# Substitutions in a nanobody against a lytic cellulose monooxygenase

The starting design is a 112-residue nanobody modelled on the surface of its target, a fungal lytic cellulose monooxygenase (C4-dehydrogenating). All structures and binding effects here are computed, not measured.

Target sequence: MKVLATLLASVGLVAAHGYVDNATIGGQYYQFYQPYMDPYMGNNKPQRISRSIPGNGPVENVDSIDVQCNAGSVPAPLHAPAAAGSTVTLHWTLWPDSHMGPVITYMARCPDSGCQNWSPGTSAVWFKIKEGGREGTSNNWAATPLMKSPATYQYTIPSCIRPGYYLVRHEIIALHAAWAYPGAQFYPGCHQLQVTGGGSANPSNLVSFPGAYKSTDPGVTYDAYRAQPYTIPGPAVFTC

Starting design: EVQLVESGGGLVQAGGSLRLSCVASGIILSEVLVAWYRQPPGNERDWVATIDRPTTYYADSVKGRFTVSRDNAKNTLYLQMNSLEPEDTATYYCWDNYYQIWGQGTLVTVSS

Computed backbone of the complex, before any changes:
Amino acid sequence: MKVLATLLASVGLVAAHGYVDNATIGGQYYQFYQPYMDPYMGNNKPQRISRSIPGNGPVENVDSIDVQCNAGSVPAPLHAPAAAGSTVTLHWTLWPDSHMGPVITYMARCPDSGCQNWSPGTSAVWFKIKEGGREGTSNNWAATPLMKSPATYQYTIPSCIRPGYYLVRHEIIALHAAWAYPGAQFYPGCHQLQVTGGGSANPSNLVSFPGAYKSTDPGVTYDAYRAQPYTIPGPAVFTC
Amino acid sequence: EVQLVESGGGLVQAGGSLRLSCVASGIILSEVLVAWYRQPPGNERDWVATIDRPTTYYADSVKGRFTVSRDNAKNTLYLQMNSLEPEDTATYYCWDNYYQIWGQGTLVTVSS
Repeated sequence: MKVLATLLASVGLVAAHGYVDNATIGGQYYQFYQPYMDPYMGNNKPQRISRSIPGNGPVENVDSIDVQCNAGSVPAPLHAPAAAGSTVTLHWTLWPDSHMGPVITYMARCPDSGCQNWSPGTSAVWFKIKEGGREGTSNNWAATPLMKSPATYQYTIPSCIRPGYYLVRHEIIALHAAWAYPGAQFYPGCHQLQVTGGGSANPSNLVSFPGAYKSTDPGVTYDAYRAQPYTIPGPAVFTC
Repeated sequence: EVQLVESGGGLVQAGGSLRLSCVASGIILSEVLVAWYRQPPGNERDWVATIDRPTTYYADSVKGRFTVSRDNAKNTLYLQMNSLEPEDTATYYCWDNYYQIWGQGTLVTVSS
């Protein structure tokens, strides 16, 4: 038996994982946290708007705090200014074509002093702002467009929310091994906005991470290789 | 197919210089974050240097000795290594963050 399997395991790319690499927000480019560079730079690491992630691999335990912003995630020092009602463009690393599933985006309000020293813990603070799942019973999923270059995804900041600091939780759930639990693969990441303009709305139907997803949810334990409808986990999308 | 192919490794005496090349195909290096890593014998892969559009970054252990650069016309990443030390002995790898692929590596051996 050759030792090639040991070398392939050392690079960590055999499972075809991914993360959000950068974003365009308010017309400005933001390089997100780089898990294969930033940890090695000591005190000279670039200042980021995105919270740290450990690599390109998944979170698999829906009951873990890791499902919120990835394993070991810590607050970032900066925020991106963004107008309520404006569109944010996220650029993923190229998504593997074997990793079908939904794409889901949440927001949570940070303290008035900012997100840079705050994490929500297990508090119910998250409201869903966008979701996409399976197109009927087809093989066309919300993650499918990310499998081709450019791997971009857009969300719109709700026009009615109060100005202030917000944490955005954005994820793909890969369902290629989700016929039993554990099996679903969660790829969450968090980034920090300073929302300008807006209105006076305080969203209701807030959820927690962990908490919003259960191992028994039909959107978490799901056989993606059957032609069957998909129920996206979590709350209904908040609308203005 | 997307490929990264390193070359330029070899045996060099301490204090010497070497230039590594990484030729890319199927990817435009000027549009992505690209980096050099190295794996010393019996050790884990370490970050060496990165180009992220207008900005270059270096590990503390190589600052002032190594220079990363890119020739966009040749779609090639370079690592100029000066004042080489025995501790620089490693297999050097090119990596891109978008496709998250590695080259095959090129071995650098620095003798004392």

Numbering is sequential along each chain, with no antibody scheme. The binder's framework Trp47 and CDR2 residues Thr50 and Tyr57 cover a largely hydrophobic patch formed by target Met37, Tyr40, Met41 and Pro46. Also in CDR2, Asp52 hydrogen-bonds to target Gln31, and Arg53 lies against target Tyr29. CDR3 reaches polar target residues, including Asp21, Gln34 and Asn56, and the target loops carrying Leu94 and Ser149.

## Arg53 to Met and Tyr98 to Gly

With Arg53 to Met in CDR2 and Tyr98 to Gly in CDR3, predicted affinity falls sharply. The arginine rests on target Tyr29, and the tyrosine against target Thr93, Leu94, Ser149 and Ala151. Glycine removes that ring and may loosen the loop, but the variant has no reliable pose and either substitution could be responsible. The starting design stays.

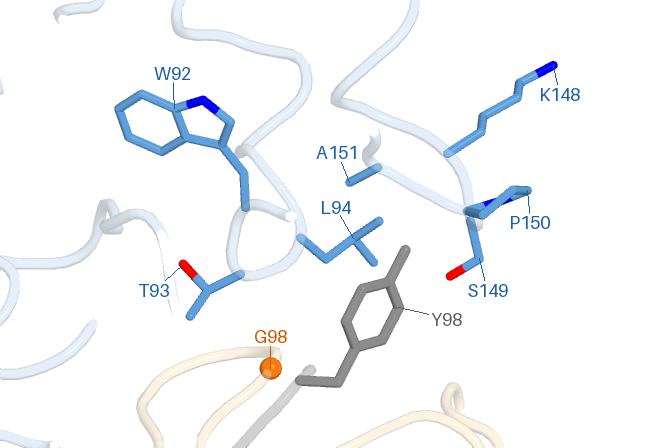
Tyr98 to Gly, with the old side chain gray, the new residue orange, and target residues including Thr93, Leu94 and Ser149 blue. In every panel, a dashed line is a polar contact in that particular model; the discussion ignores those that don't recur across predictions.

## Tyr98 to Val

Changing CDR3 Tyr98 to Val is predicted to destabilize the complex. Valine keeps the backbone hydrogen bond to target Leu94, but exchanges the tyrosine's broad packing and its bond to the target Ala151 backbone for contact with target His91. The binder shifts, its Tyr99 gaining target Ser149 while its Trp95 leaves target Tyr36. A short, branched side chain seems to fill this site poorly, and it is dropped.

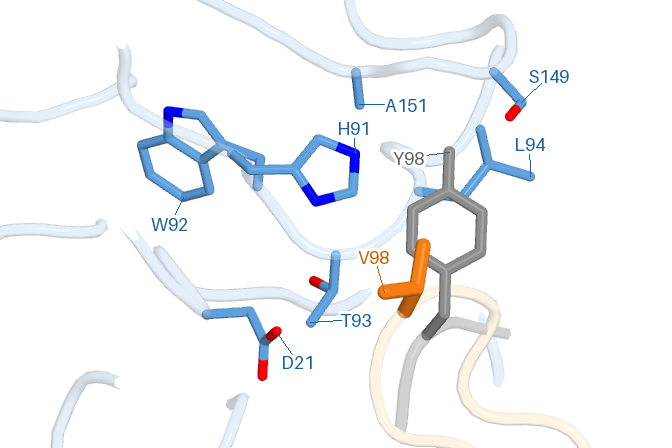
Tyr98 to Val among target His91, Thr93, Leu94, Ser149 and Ala151.

## Tyr57 to Trp

Predicted affinity falls with Tyr57 to Trp in CDR2. Tryptophan still meets target Met37 and Met41 but loses target Pro46, suggesting that the larger ring matches the patch less closely. The starting design remains the best design so far.

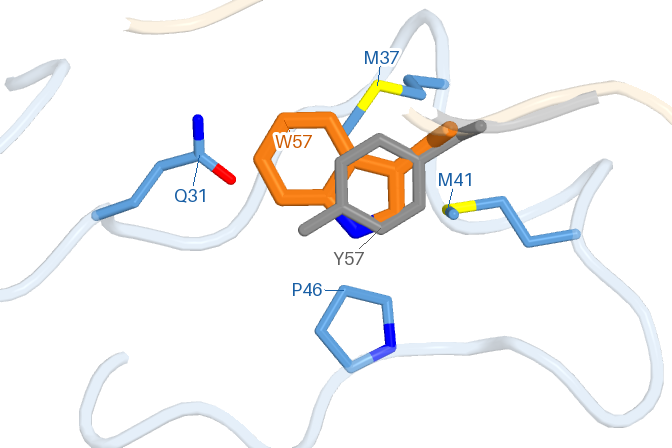
Tyr57 to Trp beside target Gln31, Met37, Met41 and Pro46.

## Asn97 to Gly

On changing Asn97 to Gly in CDR3, predicted affinity rises. Asparagine hydrogen-bonds to target Asp21 and Gln34, whereas glycine only grazes target Thr93, so the contacts do not explain the gain. Perhaps glycine eases strain in the loop. Gly97 is carried forward.

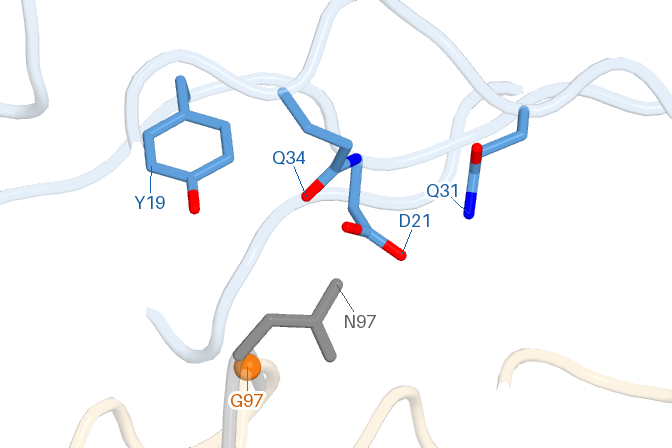
Asn97 to Gly near target Tyr19, Asp21, Gln31 and Gln34.

## Tyr57 to Gly

Tyr57 to Gly, in CDR2 of the Gly97 design, is predicted to destabilize the complex severely. The variant cannot be placed with confidence. Methionines pack well against aromatic rings, and stripping away the ring that covers target Met37, Met41 and Pro46 probably removes a hydrophobic anchor. Tyr57 stays.

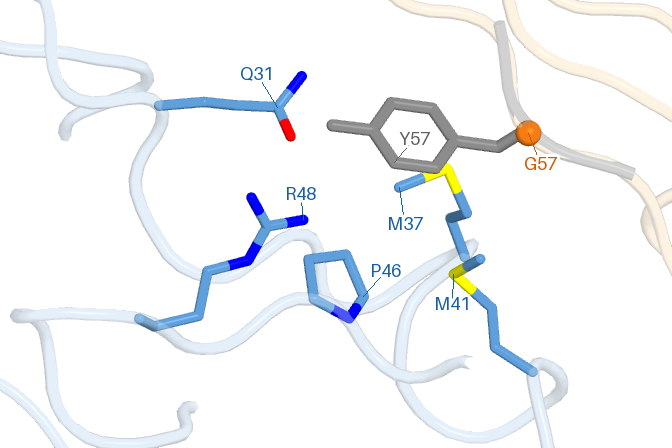
Tyr57 to Gly, laid onto the earlier design's pose, with target Met37, Met41 and Pro46.

## Gly97 to Gln and Tyr99 to His

Two CDR3 substitutions, Gly97 to Gln and Tyr99 to His, together lower predicted affinity. Glutamine gains hydrogen bonds to target Tyr19, Asp21 and Gln34, but histidine only brushes target Leu94, where tyrosine packs. The pose also moves, separating binder Leu33 from target Gln34 and breaking the bond from binder Asp52 to target Tyr29. These losses may outweigh the new bonds, and the pair is set aside.

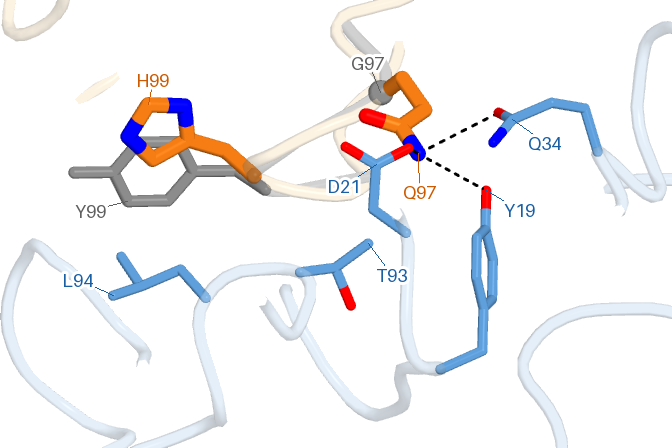
Gly97 to Gln and Tyr99 to His, with the old binder laid onto the new pose, near target Tyr19, Asp21, Gln34 and Leu94.

## Pro54 to Ala and Tyr98 to His

Pro54 to Ala in CDR2 and Tyr98 to His in CDR3 are together predicted to stabilize the complex. Histidine keeps the packing on target Thr93 and Leu94 and the hydrogen bonds to target Leu94 and Ser149. As the pose shifts, it gives up target Ala151 and bonds to the backbone of target Trp92.

A compact polar ring may suit this exposed stretch of backbone. Binder position 54 has no lasting contact before or after, but removing proline could alter CDR2, so the credit cannot be assigned. Both substitutions join the best design so far.

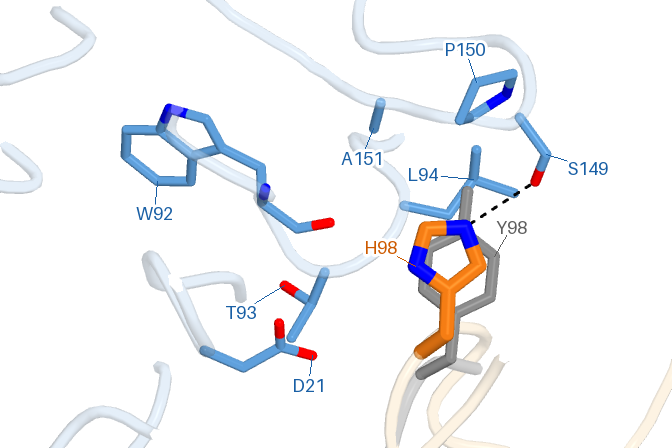
Tyr98 to His among target Trp92, Thr93, Leu94, Ser149 and Ala151.

## Asp52 to Phe and Arg53 to Met

Predicted affinity falls steeply when CDR2 takes Asp52 to Phe and Arg53 to Met. In the best design so far, both residues lie against target Tyr29, and the aspartate hydrogen-bonds to target Tyr29 and Gln31. Two hydrophobic side chains cannot reproduce those bonds, which may be why no dependable pose emerges. Neither is kept.

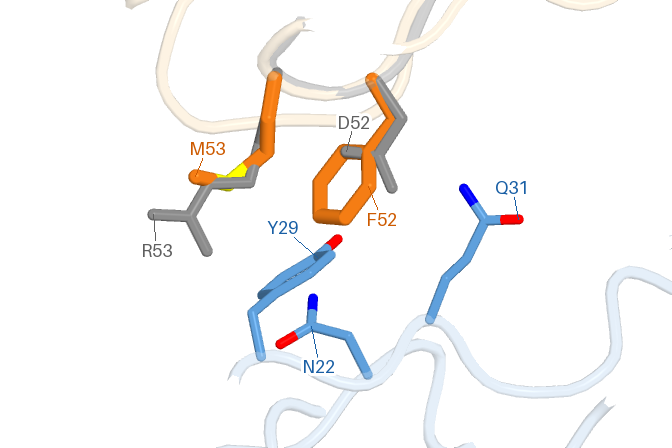
Asp52 to Phe and Arg53 to Met, laid onto the earlier design's pose, by target Asn22, Tyr29 and Gln31.

## Arg53 to Ser and Tyr99 to Trp

Pairing Arg53 to Ser in CDR2 with Tyr99 to Trp in CDR3 is predicted to destabilize the complex greatly. Serine is probably too short to cover target Tyr29, and tryptophan may be too bulky where tyrosine meets target Leu94 and bonds to target Ser149. The pose is too uncertain to check either idea, and the variant is dropped.

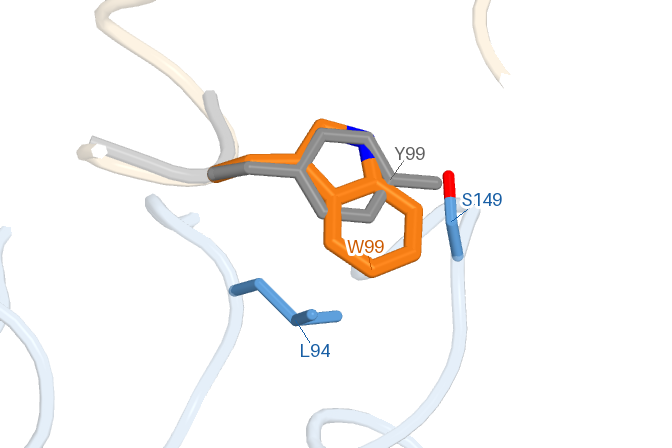
Tyr99 to Trp beside target Leu94 and Ser149.

## Gly97 to Gln and Ile101 to Ala

With Gly97 to Gln and Ile101 to Ala, both in CDR3, predicted affinity rises. Glutamine's amide, both a donor and an acceptor, hydrogen-bonds to target Tyr19, Asp21 and Gln34, and the side chain packs against the first two. Binder His98 loses its bond to target Trp92, while binder position 101 makes no persistent contact either way.

The glutamine network is a plausible source of the gain. Yet the same bonds accompany a loss in the earlier His99 variant, so the partner substitution or the background seems to matter. Gln97 and Ala101 are carried forward.

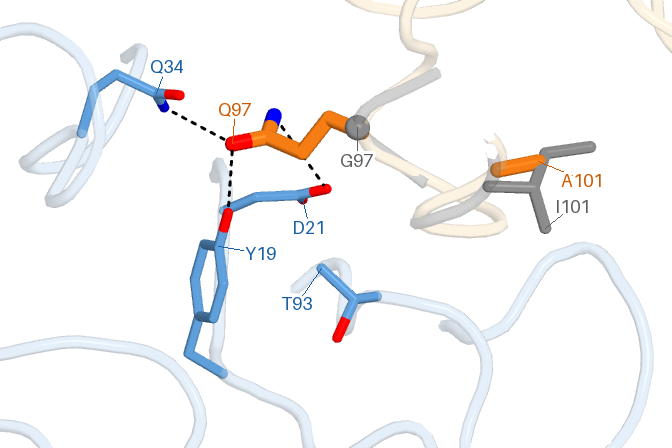
Gly97 to Gln and Ile101 to Ala with target Tyr19, Asp21, Gln34 and Thr93.

## Arg53 to Asn and Tyr99 to Asn

Arg53 to Asn in CDR2 with Tyr99 to Asn in CDR3 brings a large fall in predicted affinity. The short asparagines scarcely reach target Tyr29 and Leu94, respectively. Hydrogen bonds from binder position 99 to target Ser149 and from binder Gln97 to target Gln34 disappear. Thinner packing at both sites likely contributes, and the pair is discarded.

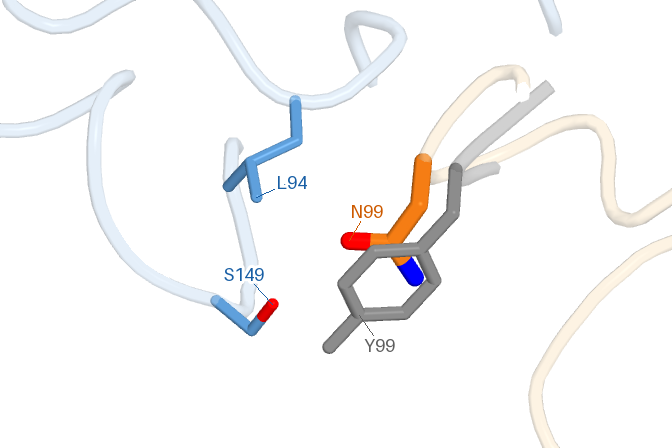
Tyr99 to Asn next to target Leu94 and Ser149.

## Arg53 to Val and Gln97 to Ile

The combination of CDR2 Arg53 to Val and CDR3 Gln97 to Ile is predicted to destabilize the complex strongly. No trustworthy pose results. Isoleucine has no polar group to offer target Tyr19, Asp21 and Gln34, and valine lacks arginine's reach toward target Tyr29, so both may cost something. The best design so far is unchanged.

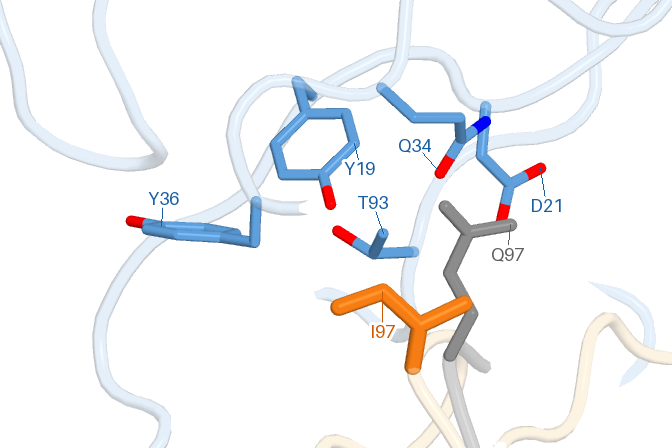
Gln97 to Ile among target Tyr19, Asp21, Gln34 and Tyr36.

## Arg53 to Trp and Tyr99 to Gln

For Arg53 to Trp in CDR2 plus Tyr99 to Gln in CDR3, predicted affinity falls a long way. The binder's placement is unresolved, leaving the new contacts unknown. A rigid ring replaces the flexible, charged chain on target Tyr29, and the aromatic cover on target Leu94 is removed. Either could hurt, and neither is kept.

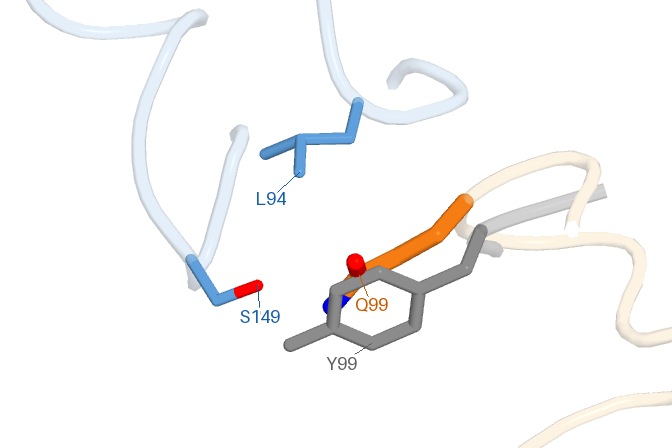
Tyr99 to Gln with target Leu94 and Ser149.

## Tyr57 to Leu and Tyr99 to Ile

Tyr57 to Leu in CDR2 and Tyr99 to Ile in CDR3 are predicted to destabilize the complex heavily. Leucine holds target Met41 but loses target Met37, Pro46 and the hydrogen bond that tyrosine now makes to target Gln31. Isoleucine only skims target Leu94, and new binder bonds to target Asn44 do not compensate. Hydrophobicity alone appears insufficient at one or both sites, and the tyrosines stay.

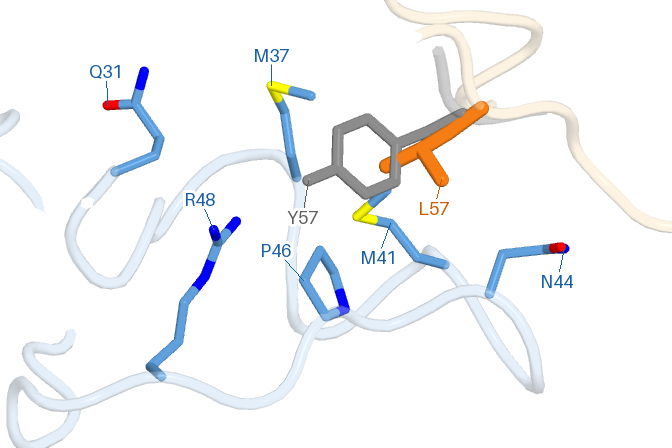
Tyr57 to Leu near target Gln31, Met37, Met41, Asn44 and Pro46.

## Gln97 to Phe

Predicted affinity falls sharply with the single CDR3 substitution Gln97 to Phe. The ring leans on target Gln34, but the hydrogen bonds to target Tyr19, Asp21 and Gln34 are gone. The binder shifts, and its Trp95 loses target Tyr36. Since glycine is tolerated here without those bonds, nonpolar bulk in a polar site is probably part of the cost. Gln97 stays.

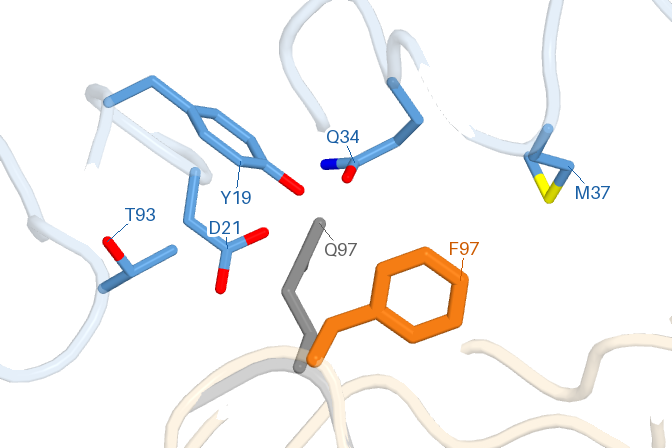
Gln97 to Phe among target Tyr19, Asp21, Gln34 and Met37.

## Leu33 to Ile and Gln100 to Arg

Together, Leu33 to Ile in CDR1 and Gln100 to Arg in CDR3 are predicted to destabilize the complex severely. The leucine sits against target Gln34, while the glutamine hydrogen-bonds to target Asn56, Thr93 and the His17 backbone. A longer, charged arginine may not fit that network, though without a credible pose the isoleucine cannot be ruled out. Both are dropped.

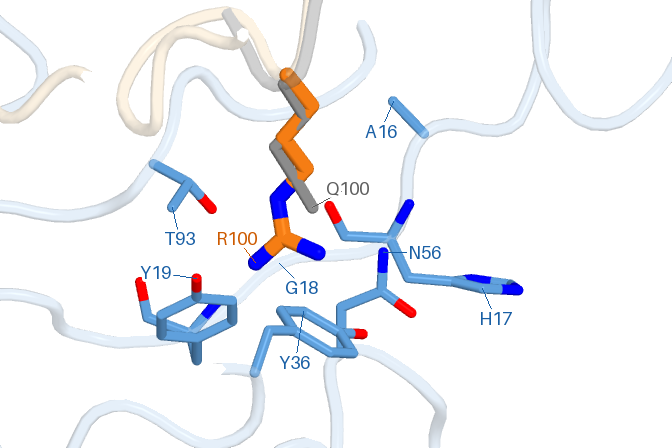
Gln100 to Arg, laid onto the earlier design's pose, near target His17, Tyr19, Asn56 and Thr93.

## The final design

The best design overall carries Pro54 to Ala, Asn97 to Gln (by way of glycine), Tyr98 to His and Ile101 to Ala. Its predicted affinity is far above that of the starting design, and its interface is modelled with confidence.

Final sequence: EVQLVESGGGLVQAGGSLRLSCVASGIILSEVLVAWYRQPPGNERDWVATIDRATTYYADSVKGRFTVSRDNAKNTLYLQMNSLEPEDTATYYCWDQHYQAWGQGTLVTVSS

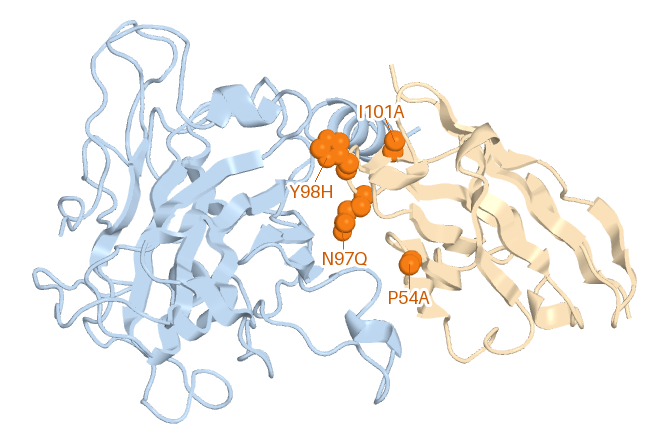
The final complex, with the target pale blue, the binder pale orange and the side chains that differ from the start as orange spheres.

## What this target wants from a binder

In CDR3, the predictions favor well-placed hydrogen-bonding groups: Gln97 facing target Tyr19, Asp21 and Gln34, and a polar ring at 98, histidine in the best design, along target Leu94 and Ser149. They also favor keeping binder Tyr99 on target Leu94 and binder Gln100 by target His17, Asn56 and Thr93, although neither is varied alone.

In CDR2, the clearest preference is for Tyr57 over target Met37, Met41 and Pro46, a patch it shares with binder Trp47 and Thr50. Binder Asp52 and Arg53 are best left against target Tyr29. Every variant replacing Arg53 loses much predicted affinity, though always alongside a second substitution. The alanines at binder positions 54 and 101 make no steady contact, and their contribution is unknown.

The predictions argue against glycine or tryptophan at binder position 57, valine at 98 and bulky hydrophobic residues at 97. Added hydrogen bonds appear most useful when the surrounding aromatic packing is preserved.